Researcher: The target is an archaeal pyridoxamine 5'-phosphate oxidase N-terminal domain-containing protein: MDEKEVKREGIELMETSKAAYLTTIDAEGYPITRAMFNLRNKEQFPEFINFFLKEENEFAVYIGTNTSSSKYLHVKKNPKIAVYFCDPDEFKGIMFGGEVDIVENLELKRKIWLGWWTIYYSKGIEDPDYTLLRLAPKNARFYHRLQQINFELGKK

The starting design is a 67-residue minibinder: MSDLTPEERKAAYNLLMAELRRRVAELRAEFGDDDPPFEAAMRLAKLAKGAERMKNGEFNPAGFADQ

Computed backbone of the complex, before any changes:
Amino acid sequence: MDEKEVKREGIELMETSKAAYLTTIDAEGYPITRAMFNLRNKEQFPEFINFFLKEENEFAVYIGTNTSSSKYLHVKKNPKIAVYFCDPDEFKGIMFGGEVDIVENLELKRKIWLGWWTIYYSKGIEDPDYTLLRLAPKNARFYHRLQQINFELGKK
Amino acid sequence: MSDLTPEERKAAYNLLMAELRRRVAELRAEFGDDDPPFEAAMRLAKLAKGAERMKNGEFNPAGFADQ
């Protein structure tokens, strides 16, 4: 597979993976991995399809989380993360690595918001416990069958 | 079950969302982290989406029960 095809397959995998598997680094330097909502999944979050079509960085990853969570503390101390997307039945996976940004722009946070999210953030979009993370990946590693392909990405 | 008025749908929505919010708080207290088991989070998400559809008049009782 060439790089253009790998990138296309990577996008399709981001759009279909059941979860976004986020790895953060804890205070002791250990990686901690958990499943997060995959906001780019077209079936689970059809409301965000147009947002991702307009996103200038085709590989940008967004993750909503609680400000009170351990993962918020982790990224405040060490912004280096990985996010993995996969289809295990097809033996496909893609890992994105880089430094995460905490989104401060309220206009952007409003675009990545659904009304039913008040079960997690009861005060709504401006709930101080609502944190939006954005990764503009520096690199990616794609796995398909017996191939591993690495490519570098620009941060934006 | 008879159809609900818009006001009745909104009241039912508010009660259900308060219950779901309580369930989220219970899971967070139980696991000591605000990342509950992913399957539990997905089930709560489905219920919350269904409640929103009901409020908007898109939900029927059979459709909610299928989720």

How does it sit?

Modeller: Every structure and outcome here is computed, and none is measured. Two helices lie against the target. On the first, Met17, Leu20, Arg21 and Val24 gather around target Ile119, while Arg28 reaches target Ser68 and Asp129. On the second, Phe38 rests on target Ala19 and Ala35 through Phe37, and Ala45, Ala48, Lys49 and Glu52 meet target Trp116. Between the helices, Asp34 and Asp35 pair with target Lys71, and Asp35 also with target Arg34.

Researcher: Could Y13L boost the binder's affinity?

Modeller: No, it is predicted to reduce binding. Tyr13, in the first helix, only grazes target Gly115, and leucine makes no lasting contact. Binder Leu20 also loses target Ile119, so the cost may be indirect.

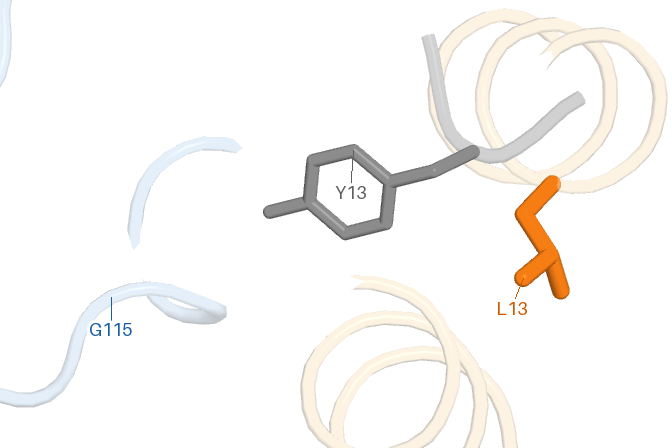
Y13L beside target Gly115, with the old side chain gray, the new one orange and the target blue. The close-ups each come from a single predicted structure, whose polar contacts are dashed; some don't hold up in repeat predictions, and the text doesn't count them.

Researcher: Does binding survive A48S intact?

Modeller: No, it weakens in the prediction. Serine touches target Trp116 and Ile119 just as alanine does, but a polar hydroxyl probably suits that greasy surface less well.

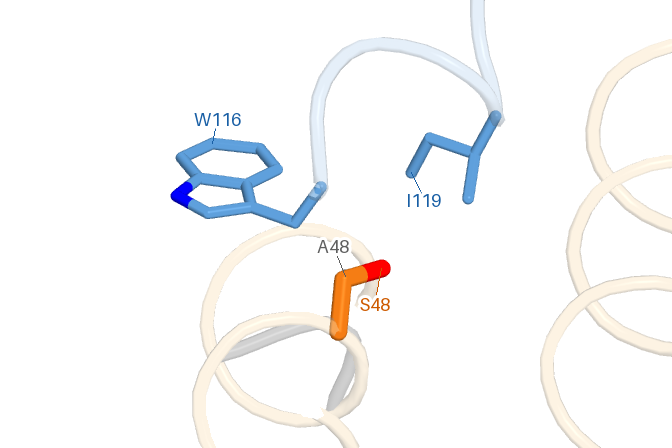
A48S with target Trp116 and Ile119.

Researcher: Does A41H help or hurt?

Modeller: It helps predicted binding, and this variant becomes the incumbent, the design that subsequent swaps build on. Ala41, in the second helix, touches target Phe37 and hydrogen-bonds through its backbone to target Tyr120. Histidine both packs against Tyr120 and hydrogen-bonds to it, which may explain the gain. In the binder's loop, Asp33 picks up target Ser69 through Lys71, while Asp35 loses its salt bridges.

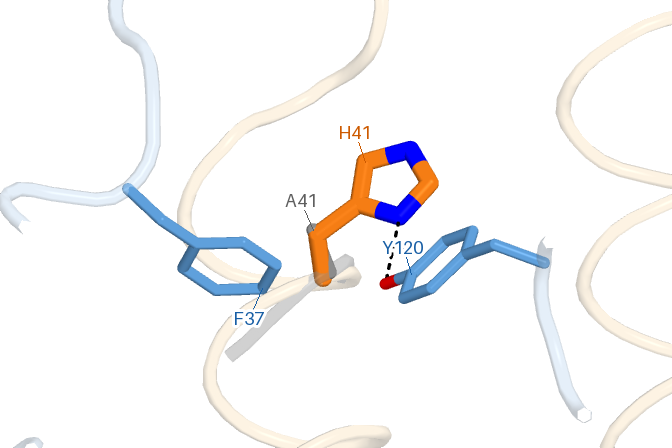
A41H with target Phe37 and Tyr120.

Researcher: If the incumbent acquires S2A, L15E and E30K, which way does binding move?

Modeller: Probably nowhere; the prediction stays flat, and the swaps are dropped. Position 2 near the binder's start and positions 15 and 30 in its first helix hold no stable target contact before or after.

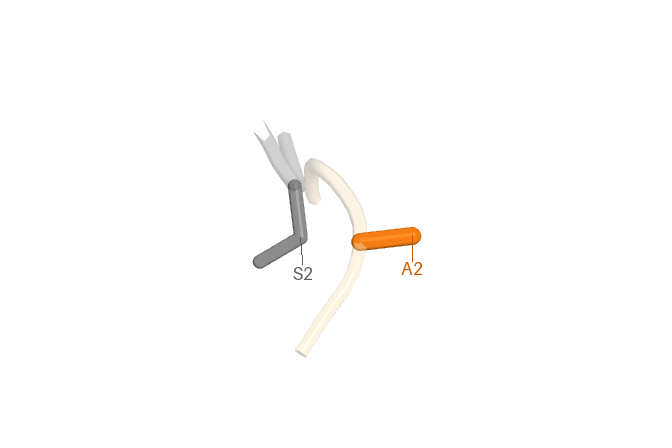
S2A, with no target residue close enough to draw.

Researcher: Could M54L strengthen binding?

Modeller: No, binding is expected to stay level, so methionine remains. Neither side chain engages the target from this spot on the second helix.

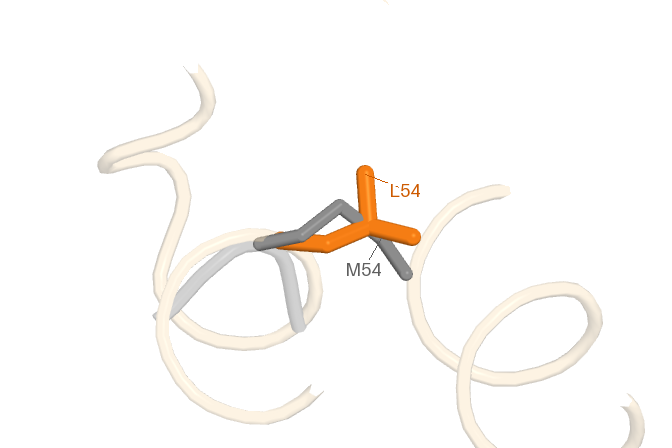
M54L, with no target residue nearby.

Researcher: Does binding withstand A62E?

Modeller: Yes, it is predicted to be intact but no better, so alanine stays. This tail position makes no steady contact either way. Binder Asp35 regains its salt bridges, without evident benefit.

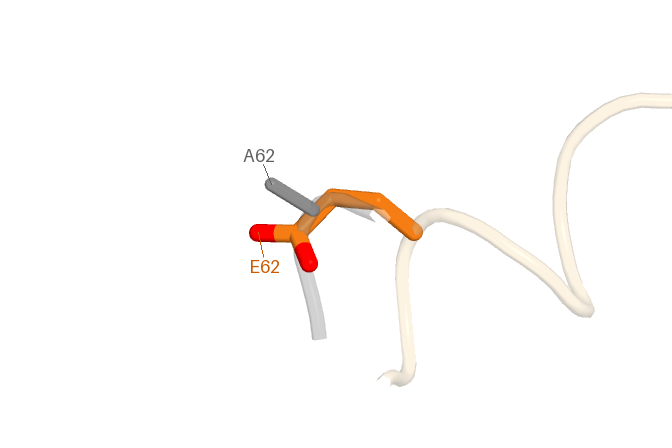
A62E, with no target residue in drawing range.

Researcher: Is M42R a help or a hindrance?

Modeller: Neither, by prediction, and the incumbent stands. Met42, in the second helix, lies against target Phe37 and Gln44, whereas arginine only brushes Phe37. Binder His41 gains contact with that ring, perhaps compensating.

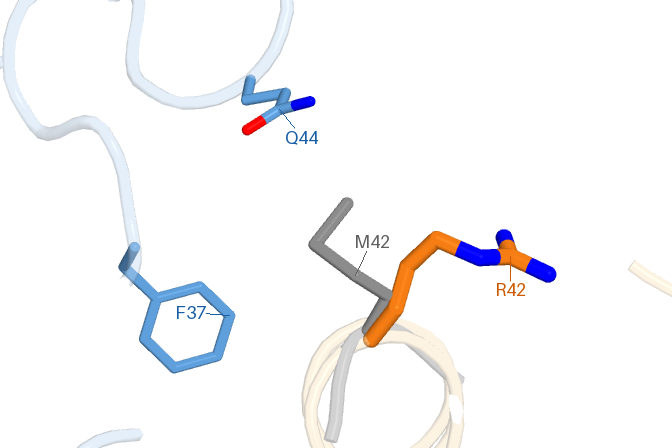
M42R with target Phe37 and Gln44.

Researcher: Suppose the incumbent takes L15E, D33I and K55R. Where does binding go?

Modeller: Modelled binding stays flat, so none is kept. Binder Asp33 touches target Ser69 and hydrogen-bonds to Ser70 and Lys71. Isoleucine gives these up to lean on target Ser68, possibly an even trade. The two helix swaps make no lasting contact.

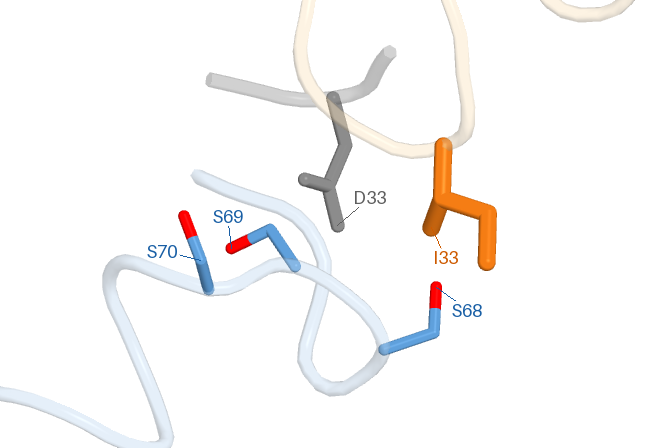
D33I with target Ser68, Ser69 and Ser70.

Researcher: Could D33H raise affinity?

Modeller: No, predicted affinity holds level, and aspartate stays. Histidine keeps the contact with target Ser69 and hydrogen-bonds to Ser68 and Ser70. This polar stretch seems to accept quite different neighbours.

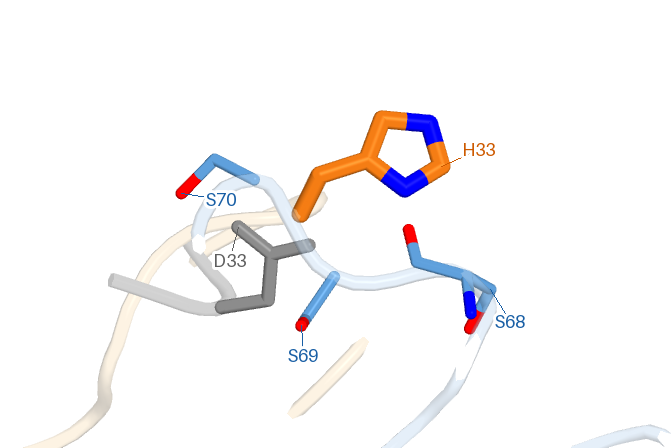
D33H beside target Ser68, Ser69 and Ser70.

Researcher: Does binding come through L20E, F38Y and H41F intact?

Modeller: No, it is predicted to weaken greatly, and the variant is dropped. Glu20 still meets target Ile119, but places a charge where leucine offers hydrocarbon. Tyr38 keeps most of phenylalanine's packing and adds a hydrogen bond to the backbone of target Lys18. Phe41 retains packing and a backbone hydrogen bond with target Tyr120, though its ring lacks histidine's polar nitrogens. Burying glutamate is a plausible cost, but the three effects cannot be separated.

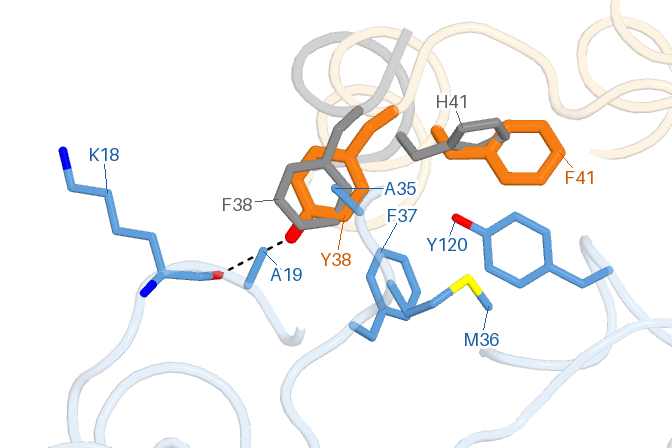
F38Y and H41F with target Lys18, Ala19, Ala35 through Phe37, and Tyr120.

Researcher: Does F38V help or hurt?

Modeller: It hurts predicted binding, so Phe38 stays. Its ring spans target Lys18, Ala19, Ala35, Met36 and Phe37, while valine reaches only Ala35. Being hydrophobic is apparently not enough without the size to cover this patch.

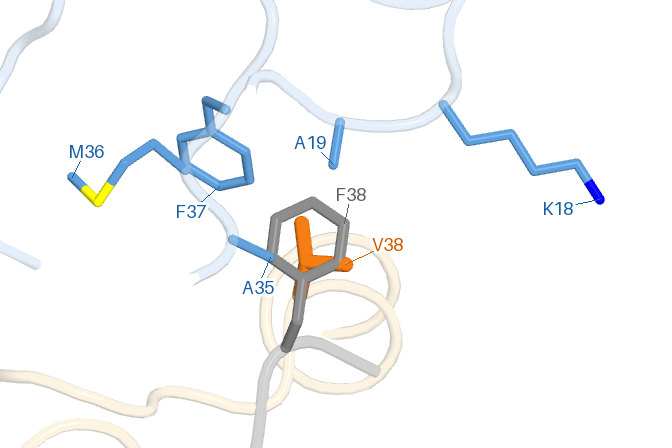
F38V with target Lys18, Ala19 and Ala35 through Phe37.

Researcher: With D34W, H41R and E52N added, which direction would binding take?

Modeller: Downward, the prediction says, so the incumbent holds. Tryptophan forfeits Asp34's salt bridges to target Arg34 and Lys71. Arg41 trades packing on target Tyr120 for Phe37 and hydrogen-bonds to the backbone of target Ala35. Asparagine loses Glu52's hold on target Gly115 and Trp116. Any of these could contribute.

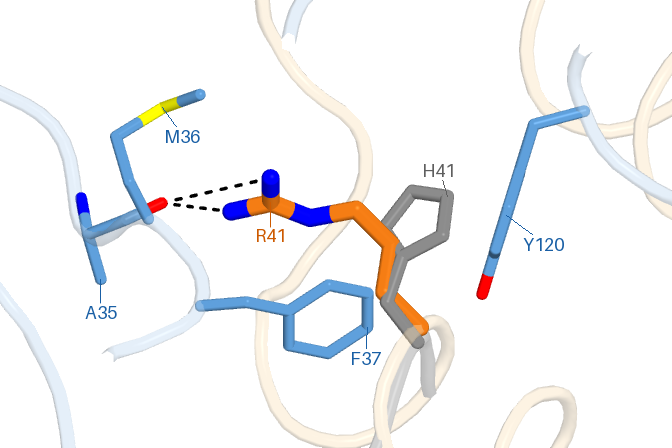
H41R with target Ala35, Met36, Phe37 and Tyr120.

Researcher: Could P36V, G63D and Q67D boost binding?

Modeller: Yes, they are predicted to, and this variant becomes the incumbent. Position 36 in the binder's connecting loop and positions 63 and 67 in its tail have no steady target contact before or after. Elsewhere, binder Asp34 gains packing against target Lys71, and binder His41 against target Phe37, while some other contacts lapse. The contacts do not clearly explain the gain, and no single swap can take credit.

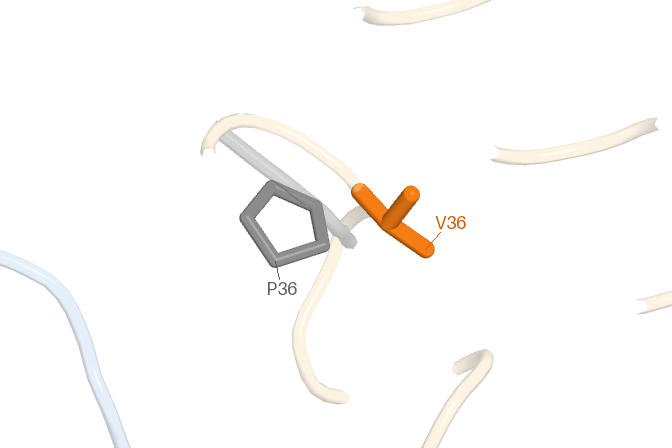
P36V, with no target residue near enough to show.

Researcher: Does binding survive F59Y?

Modeller: Yes, computed binding is about the same, and phenylalanine stays. Neither ring settles on the target from this tail position.

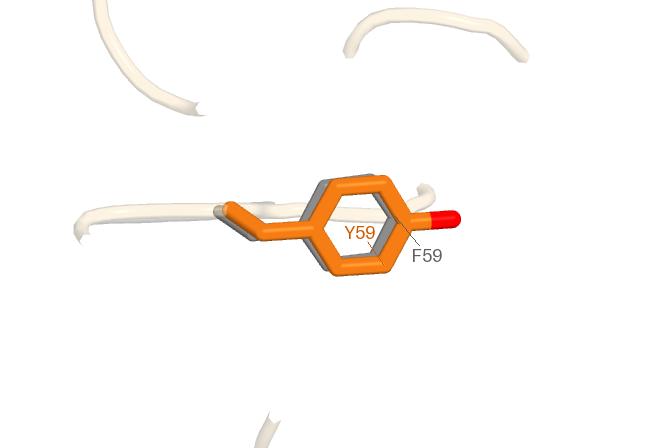
F59Y, with no target residue close by.

Researcher: Does A11V help or hurt?

Modeller: Neither, as modelled, so it is left out. This first-helix site makes no lasting target contact with either side chain.

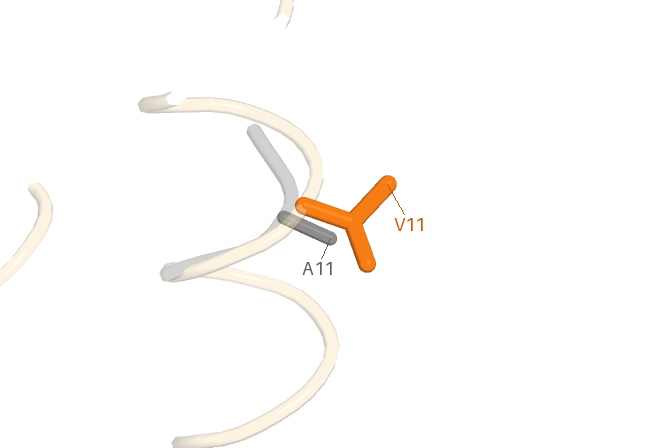
A11V, with no target residue in range.

Researcher: If A11V comes with E30K and D33I, where does binding move?

Modeller: It is expected to stay flat, and none carries forward. Isoleucine exchanges Asp33's contact with target Ser69 for Asn66 and Ser68, again suggesting a tolerant position. Binder residues 11 and 30 remain off the interface.

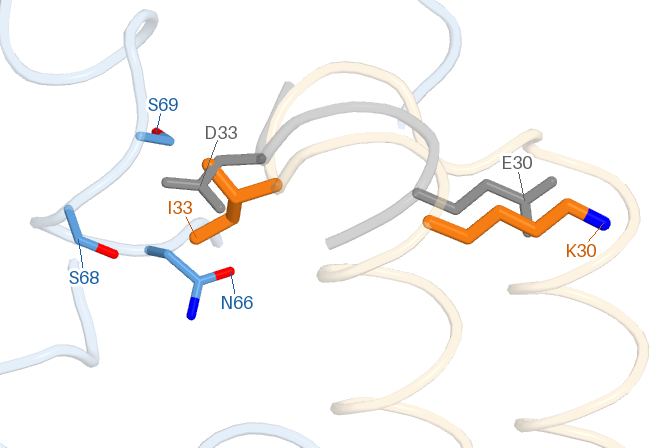
D33I and E30K with target Asn66, Ser68 and Ser69.

Researcher: Could Y13W, L20V and L44R improve affinity?

Modeller: No, predicted binding falls sharply, and the incumbent stays. Trp13 loses tyrosine's light touch on target Gly115, while the shorter Val20 still meets target Ile119. Leu44, in the second helix, skims target Ile119 and Tyr120, whereas arginine skims only Ile119. A charge beside this hydrophobic patch or poorer packing around it might be responsible, but no swap is isolated.

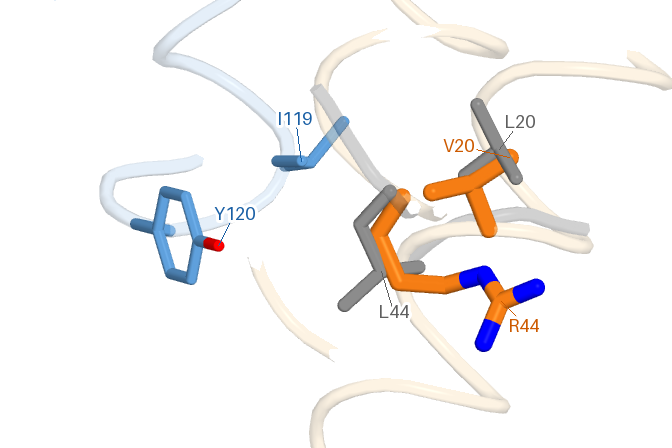
L20V and L44R with target Ile119 and Tyr120.

Researcher: Does binding stay intact with N56D?

Modeller: Yes, it is predicted to hold without improving, so asparagine remains. Neither residue engages the target from this second-helix position.

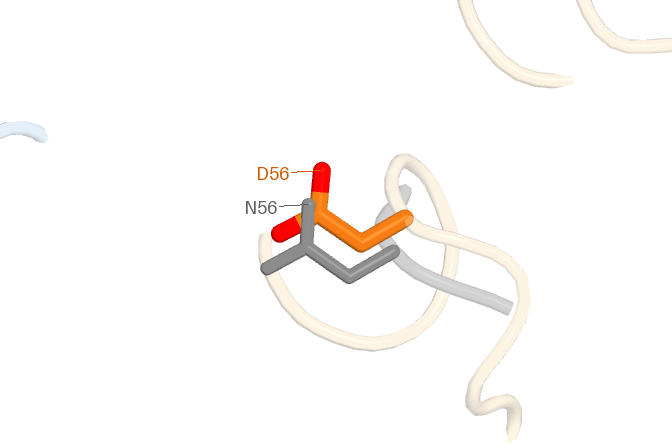
N56D, with no target residue close enough to appear.

Researcher: Which design is best overall?

Modeller: The one carrying A41H, P36V, G63D and Q67D: MSDLTPEERKAAYNLLMAELRRRVAELRAEFGDDDVPFEAHMRLAKLAKGAERMKNGEFNPADFADD

It is predicted to bind far better than the start, and its modelled interface is confident.

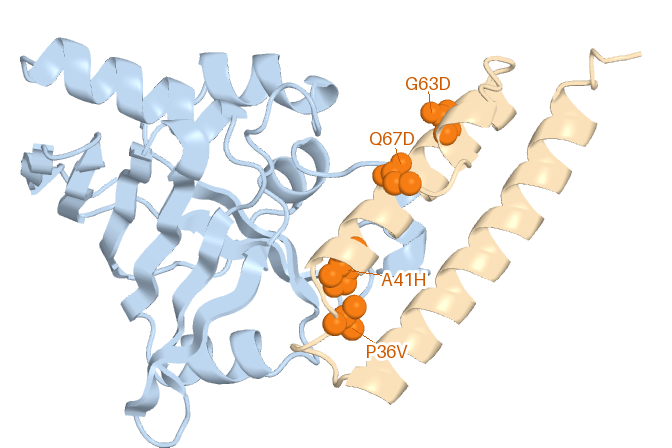
The final complex, with the target pale blue, the binder pale orange, and the side chains from P36V, A41H, G63D and Q67D as orange spheres.

Researcher: What does this target want from a binder?

Modeller: The predictions favor nonpolar cover for target Trp116, Ile119 and Tyr120, supplied by binder Met17, Leu20, Val24 and the small Ala45 and Ala48. They favor a large aromatic ring at binder position 38, and histidine at 41 to pack and hydrogen-bond with target Tyr120. Around that core, the best design keeps acidic Asp34 against target Arg34 and Lys71, with hydrogen bonds from binder Arg21, Arg28, Lys49 and Glu52.

Binder position 33 tolerates variety, and 42 accepts arginine. Most swaps off the interface change little, though Val36, Asp63 and Asp67 are favored as a set. The predictions argue against leucine at 13, valine at 38 and serine at 48. Less certainly, since the evidence comes from combined swaps, they also discourage charges at 20 and 44 and giving up the acids at 34 and 52.